# Fitting a nanobody to a DUF721 protein

A surface that is both oily and charged sets a binder two chemical tasks. It must shield nonpolar side chains from water, and it must accommodate nearby charges that are costly to bury. The target here, a DUF721 domain-containing protein from unclassified Candidatus Latescibacteria, has such a site: a helical stretch rich in leucine and isoleucine beside loops bearing lysine and arginine. All structures and binding outcomes below come from computation, not measurement.

Target sequence, possibly one domain of the protein: MRESKGHPSSISELLRELISDLGIEKRLAETRVCQIWKEVVGEGLSRETAVVSIKRGRLFVKVRTPSWRNELTFLRSQIISKLNRRVGKKVVREIVFL

Starting nanobody (VHH): QVQLVESGGGLVQPGGSLRLSCAASGFTLSDFVLYWVRQAPGKGPEWLSHMWGDGGNIKYTDSVKGRFTISRDNAKNTLYLQMNSLKPDDTAVYYCVAIDYAGDDEPYWGQGTQVTVSS

Predicted complex (target, then binder):
């Protein structure tokens, strides 16, 4: 039996719930991206990088040594495609190497 | 200017079908999560279905699963809801909603279209 407070009473309240649910889904997808990073970029590049965060579709990745930045930049679109395919939704739109 | 306009509502007999359209202007559907919701007279509003703008992650509430189908046409920048096996309980105002997944989460929604299922 669901409690009476669990149901929205107006369209505005429903829309707030949808926004909240989307935010939860987004956080779960961000966690998933962090978990699969090593699989997508491979062992070597994984050791040289660390996923920092995702904000508004931008994945922030710290690069340990600057020399790997060119390699990672060249692979950027492939990495984005693989990450999104593995997650099953378009979470990453851009990668920013720090 | 962002705008969503619903159409396709009307009076239909139980067991009938209707297809709702939601024409979007001022934005590209692919960057949004797209929803159908409804509100029946005297009842709270209900989420029915959503899809991500790229066509993926389609979900339905249990009461419409198997009867309603959400879809989109990118060339027309239009979202659809195909409603089959309609019941009197489906009588409501239907709204489409778009929420920008990549930006701030202010929703866009239309004026609604009335669906009446009655013999």
């Amino acid at each position: 039996m669901r409690e009476s407070k669990g149901h929205p009473s107006s369209i505005s309240e429903l829309l707030r719930e949808l926004i909240s649910d989307l935010g939860i889904e987004k956080r779960l997808a961000e966690t998933r991206v962090c978990q699969i990073w090593k699989e997508v970029v491979g062992e070597g590049l994984s050791r040289e990088t660390a996923v920092v965060s995702i904000k508004r579709g931008r994945l922030f990745v710290k690069v340990r040594t600057p020399s790997w930045r060119n390699e990672l930049t060249f692979l950027r679109s492939q990495i984005i495609s693989k990450l999104n395919r593995r997650v099953g939704k378009k979470v990453v739109r851009e990668i920013v190497f720090l | 200017q962002v705008q969503l306009v619903e159409s396709g509502g009307g009076l239909v007999q139980p067991g009938g079908s209707l297809r709702l359209s939601c024409a979007a202007s001022g934005f590209t559907l692919s960057d949004f999560v797209l929803y159908w919701v409804r509100q029946a007279p005297g009842k709270g509003p209900e989420w029915l279905s959503h899809m991500w703008g790229d066509g993926g992650n389609i979900k339905y509430t249990d009461s419409v699963k198997g009867r309603f189908t959400i879809s989109r046409d990118n060339a027309k920048n239009t979202l659809y809801l195909q409603m089959n096996s309609l019941k009197p309980d489906d009588t409501a105002v239907y709204y489409c909603v778009a929420i920008d997944y990549a930006g701030d989460d202010e929703p866009y929604w239309g004026q609604g279209t009335q669906v009446t299922v009655s013999s």

Numbering runs sequentially along each chain, without an antibody scheme. At the start, the binder's framework lies against target I11, L14 and L15, its CDR3 loop covers target L15, L18, I19, L22 and K26, and CDR1 and CDR2 reach target R93 and K89. Each step makes a mutation in the incumbent, the best design so far, and is judged against it.

## 1. N57T

What is your verdict on N57T in CDR2: a predicted help to binding, a hindrance, or neither?

Neither, really. The asparagine only grazes target G88 and K89, and the shorter threonine keeps no lasting contact. Elsewhere, a backbone hydrogen bond appears between binder D31 and target R93, with no net benefit. Position 57 seems too peripheral for this exchange to matter, and the starting design remains the incumbent.

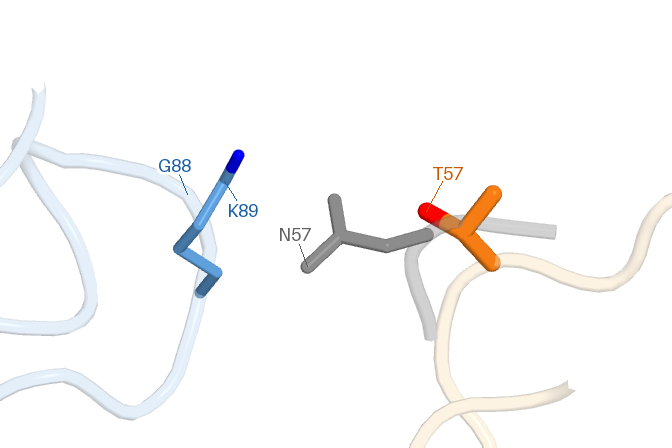
N57T near target G88 and K89, with the old side chain in gray, the new one in orange and target residues in blue. Throughout, dashed lines are the polar contacts of just the one model drawn; a bond that most other predictions lack is treated as absent in the text.

## 2. D104E

Would you expect D104E in CDR3 to loosen the binder's modelled hold on the target?

No, the hold is about the same. Glutamate keeps the negative charge and extends it by a methylene group, but neither acid engages the target consistently in this design. The extra reach apparently finds no partner, so D104 stays.

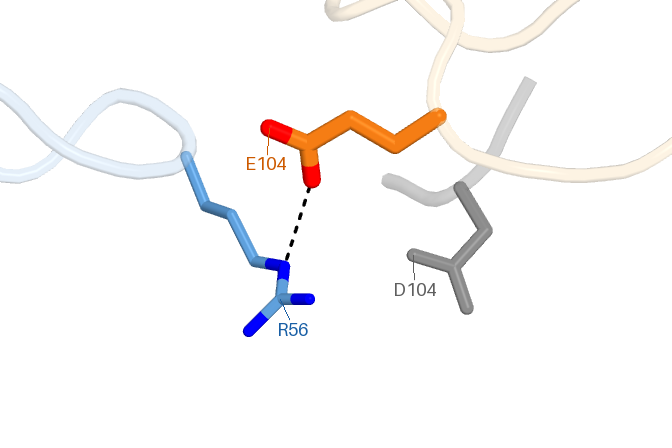
D104E beside target R56.

## 3. Y101F

If we swap in Y101F in CDR3, is the binder predicted to hold on any differently?

Yes, it holds on better. Tyrosine rests against target L22 and K26. Phenylalanine keeps those neighbors and also meets E25, A29, K89 and V91, spanning the helix and the adjacent loop. Removing the hydroxyl probably lets the ring settle further between them without burying a polar group. Even charged residues can line such a niche, because their side chains have hydrocarbon stems. Y101F joins the incumbent.

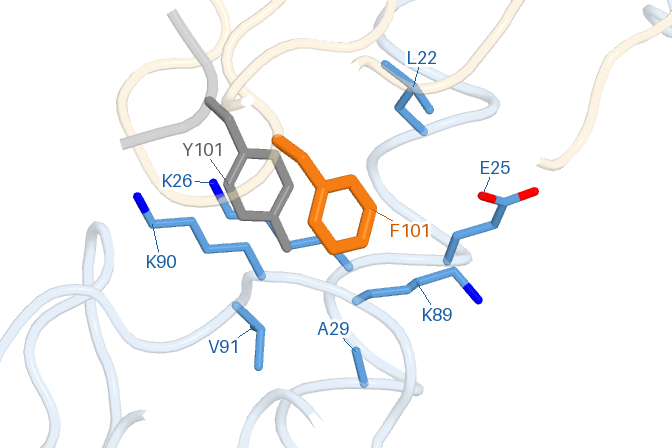
Y101F among target L22, E25, K26, A29, K89, K90 and V91.

## 4. P107I

Is P107I in CDR3 a help, a hindrance, or neither for predicted binding?

A hindrance. Proline and isoleucine both lie against target L15 and I19, so the contacts do not explain the decline. Proline's ring restricts the backbone and may hold CDR3 in a useful shape, something a branched side chain cannot do in the same way. P107 is retained.

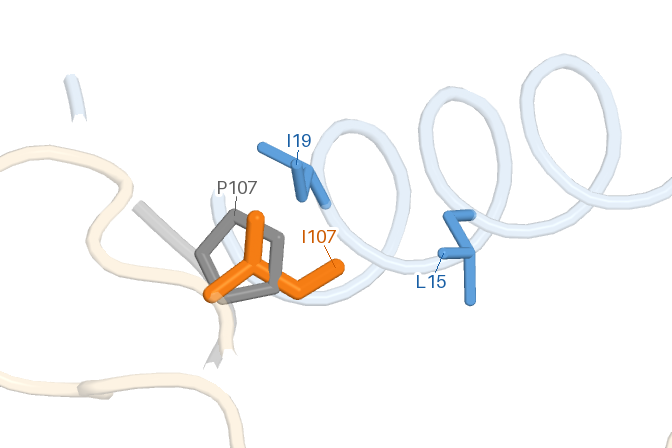
P107I against target L15 and I19.

## 5. I99W

Should I99W in CDR3 weaken the computed grip?

Yes, severely. Isoleucine nestles against target L18, I19 and L22, in the middle of the nonpolar helical face. With tryptophan, the binder has no reliably predicted placement, so there are no new contacts to interpret. The likeliest reading is that the broad, rigid indole cannot fit the space that isoleucine fills. The incumbent keeps I99.

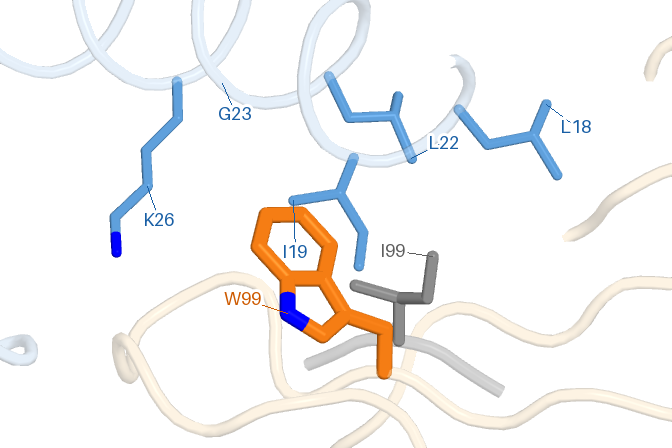
I99W with target L18, I19, L22, G23 and K26.

## 6. D100W

With D100W in CDR3, does the modelled binder hold the target any differently?

Yes, it loses hold. Aspartate forms a salt bridge with target R93, whereas the tryptophan variant cannot be positioned on the target with any certainty. The mutation removes a complementary charge and adds considerable bulk, and this step alone cannot separate the two effects. D100 stays.

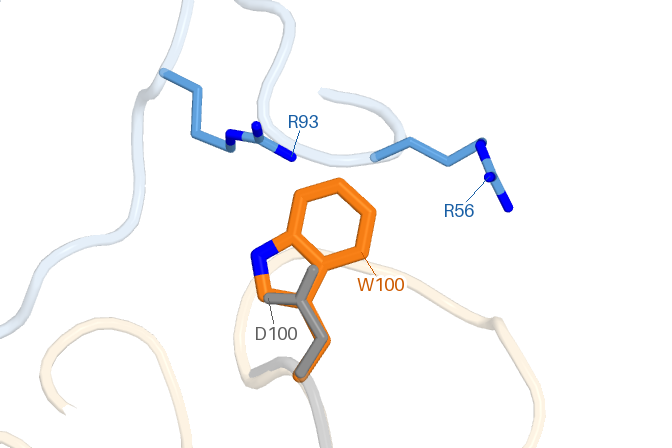
D100W near target R56 and R93.

## 7. G103K

How would you judge G103K in CDR3: help, hindrance, or neither for predicted binding?

Neither, really. Glycine makes a backbone hydrogen bond to target K26. Lysine instead leans on target R56, bringing its positive charge close to both R56 and R93, while binder D105 loses touch with target I19. The added packing may offset the repulsion, or water may screen the charges. Without a gain, the mutation is left behind.

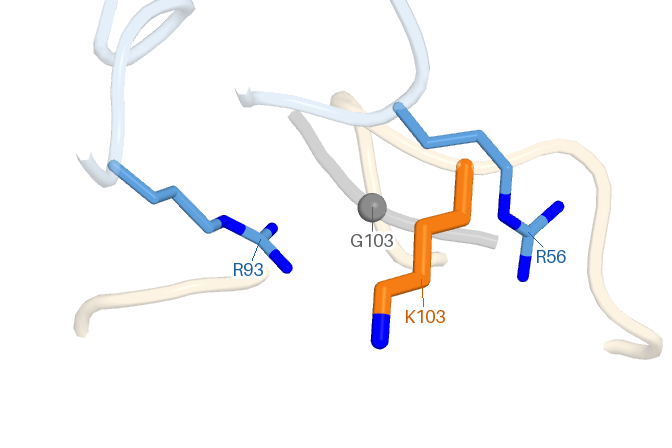
G103K beside target R56 and R93.

## 8. D105L

Would you expect D105L in CDR3 to loosen the predicted hold?

No, it tightens it greatly. Aspartate touches target I19 and forms a salt bridge with K26. Leucine gives up that bridge and fits against I19, L22 and K26. This spot appears to belong to the helix's oily face, where a carboxylate pays heavily for shedding water and leucine can cover both nonpolar residues and the lysine's stem. An existing salt bridge need not be the best use of a position. D105L joins Y101F in the incumbent.

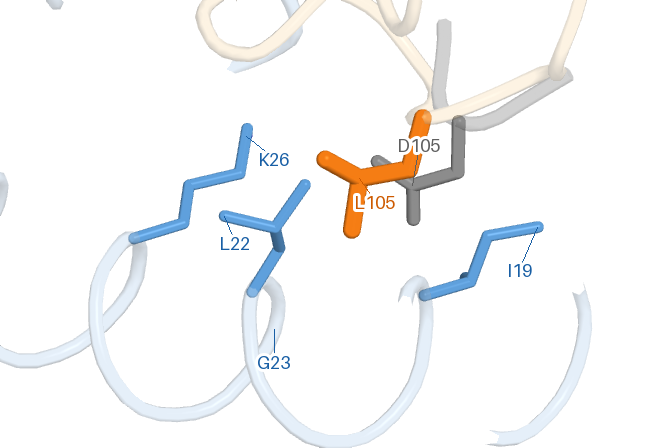
D105L alongside target I19, L22, G23 and K26.

## 9. A102I

If we swap in A102I in CDR3, does the computed hold change?

Not really; it is much as before. Alanine touches target V91 and shares a hydrogen bond with G57, main chain to main chain. Isoleucine instead meets target K90 and R93 and makes a backbone hydrogen bond to K26.

The effects spread along the loop. Binder D104 gains a salt bridge with target R56, but D100 loses its bridge to R93, and binder F101 and P107 part from target V91 and L15, respectively. The gains and losses seem to cancel, and A102 stays.

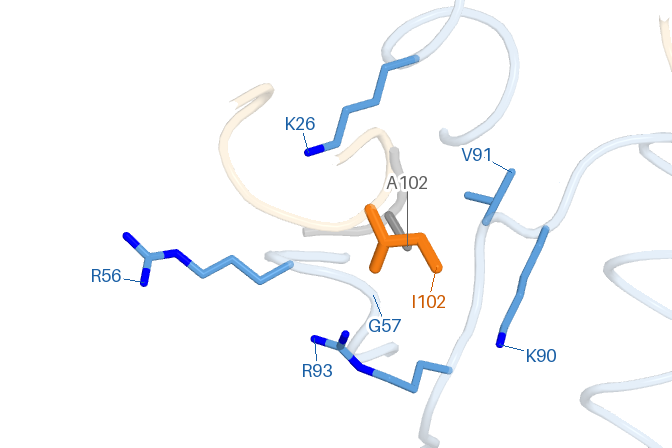
A102I among target K26, R56, G57, K90, V91 and R93.

## 10. G103P

What is your verdict on G103P for predicted binding: help, hindrance, or neither?

A major hindrance. Proline preserves the backbone hydrogen bond to target K26 and adds contact with R93, while binder D104 pairs with target R56. However, binder A102 comes away from target V91, and binder P107 from target L15. Since lysine is tolerated at 103, merely having a side chain is unlikely to be the problem. Proline's constrained backbone more plausibly distorts the loop. G103 is kept.

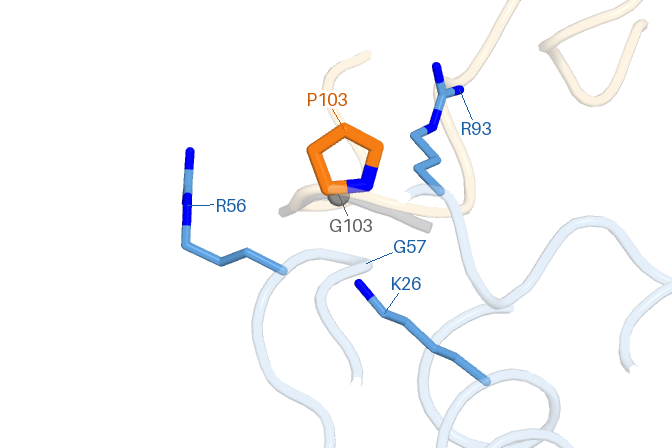
G103P with target K26, R56, G57 and R93.

## 11. D31W

Do you expect D31W in CDR1 to slacken the modelled grip?

No, the grip is essentially unchanged. In the incumbent, D31 forms a salt bridge with target K90. Tryptophan replaces it with packing against K90, V92 and R93. This edge of the site seems to have room for a large ring, whose surface contact roughly repays the lost charge pair. The incumbent retains D31.

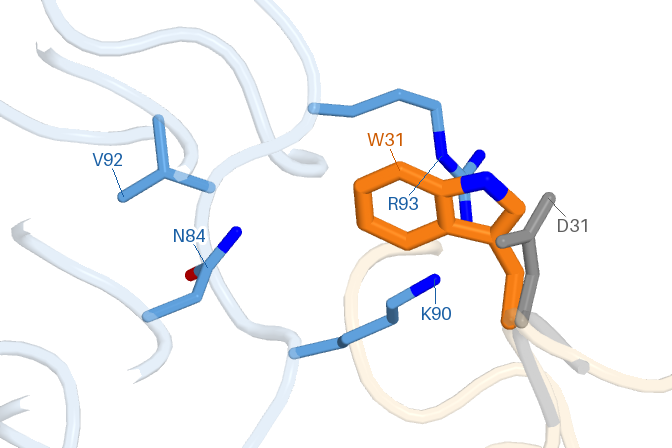
D31W near target N84, K90, V92 and R93.

## 12. F101R

Does swapping in F101R make any difference to the predicted hold?

Yes, it loses a great deal of hold. Phenylalanine occupies the niche formed by target L22, E25, K26, A29, K89 and V91, while arginine merely brushes K26. The salt bridges from binder D31 and D100 disappear, as does the main-chain bond between binder A102 and target G57. Binder I99 gains contact with target L18, which falls well short of compensating.

A positive charge is probably unwelcome in a largely nonpolar niche flanked by lysines. The wider losses suggest that the ring also steadies neighboring interactions. F101 stays.

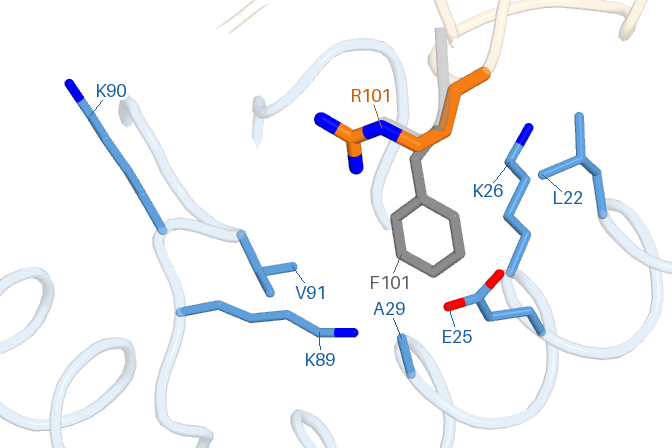
F101R among target L22, E25, K26, A29, K89, K90 and V91.

## 13. D100Q

Would you call D100Q a help, a hindrance, or neither for computed binding?

A hindrance. The salt bridge with target R93 dwindles to a glancing contact, and a new bridge from binder D104 to target R56 does not make up for it. Glutamine is polar and much smaller than tryptophan, yet both are setbacks. Their shared lack of negative charge suggests that pairing with R93 matters here, and D100 is retained.

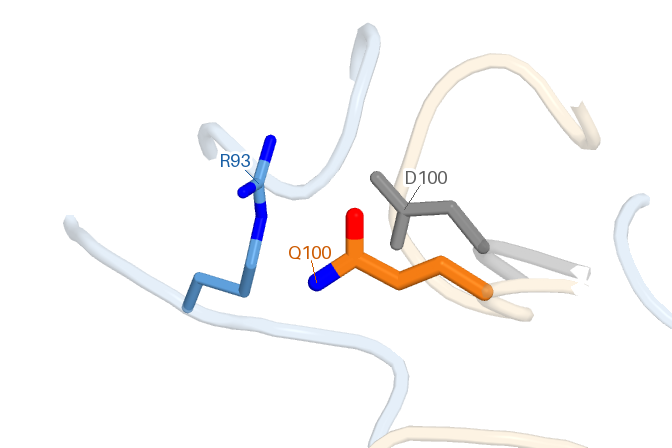
D100Q beside target R93.

## 14. L105W

Would you expect L105W to loosen the modelled hold?

Yes, it loosens sharply. Leucine contacts target I19, L22 and K26. Tryptophan still reaches I19 and K26, but meets G23 in place of L22. The large ring presumably lies along the helix without fitting down against L22. Taken with the aspartate result, this suggests that the position needs a particular shape as well as nonpolar character. L105 stays.

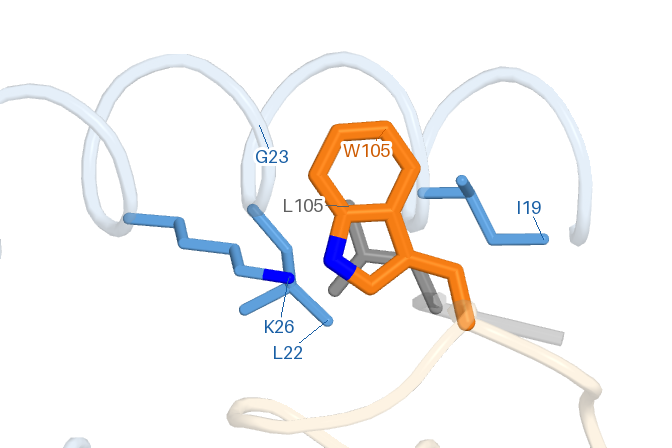
L105W alongside target I19, L22, G23 and K26.

## 15. G53Q

If G53Q goes into CDR2, is the binder predicted to hold on any differently?

Yes, it holds on better. Glycine has no persistent contact with the target. Glutamine reaches across to rest against target K90 and hydrogen-bond to its backbone. The gain probably comes from putting an unused position to work with a neutral amide, which can satisfy a backbone polar group without adding a charge. G53Q is carried forward.

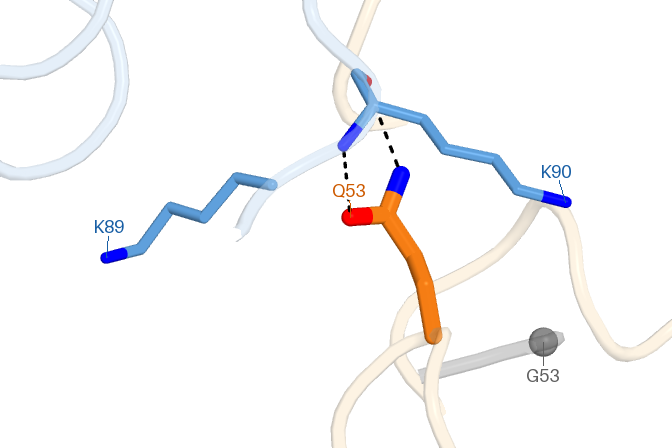
G53Q near target K89 and K90.

## 16. S30A

And your verdict on S30A in CDR1: a predicted help, a hindrance, or neither?

Neither, really. Serine and alanine both just skim target K90, so the hydroxyl appears to contribute little at the interface. S30 is left in place.

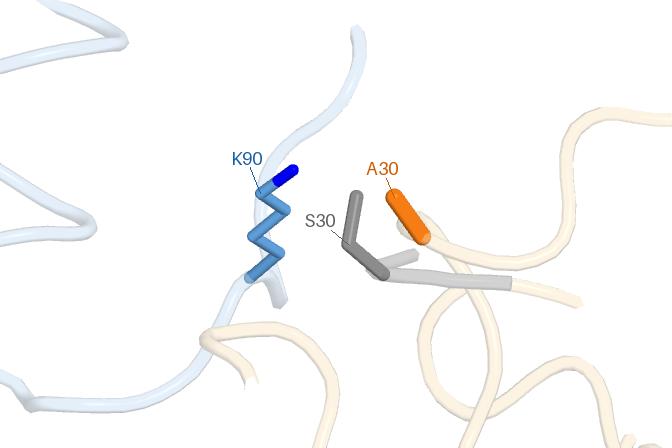
S30A beside target K90.

## The resulting design

The best design overall carries G53Q, Y101F and D105L. It is predicted to bind far better than the starting nanobody, and its interface is modelled with confidence.

Final sequence: QVQLVESGGGLVQPGGSLRLSCAASGFTLSDFVLYWVRQAPGKGPEWLSHMWQDGGNIKYTDSVKGRFTISRDNAKNTLYLQMNSLKPDDTAVYYCVAIDFAGDLEPYWGQGTQVTVSS

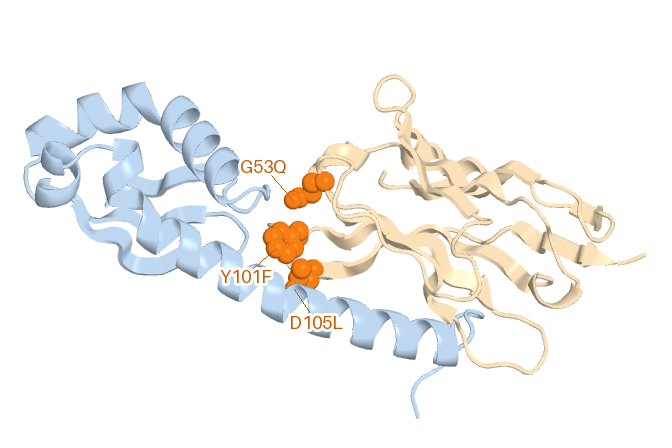
The final complex, with the target in pale blue, the binder in pale orange and the side chains changed by G53Q, Y101F and D105L as orange spheres.

## What this target wants

The predictions favor close-fitting nonpolar side chains along the target's helical face. On the binder, that means isoleucine at 99 against L22, leucine at 105 against I19, L22 and K26, proline at 107 against L15 and I19, and phenylalanine at 101 between helix and loop. Binder V33, Y35, V37, Q39, P45, W52, Y95, V97 and W109 extend the modelled interface, although no step tests them.

At the target's basic loops, the predictions favor specific polar partners: aspartate at binder 100 for R93, and glutamine at binder 53 for the backbone of K90. Binder D104 also pairs with target R56 in the final model, but that bridge appears in unimproved variants too. Binder positions 30, 31, 57, 102 and 104 tolerate the substitutions tried, without benefit.

The computed results argue against tryptophan at binder 99, 100 or 105, tyrosine or especially arginine at 101, aspartate at 105, losing the acid at 100, and either introducing proline at 103 or replacing it at 107. Across the site, they favor side chains matched to the available space, with charge kept off the oily face.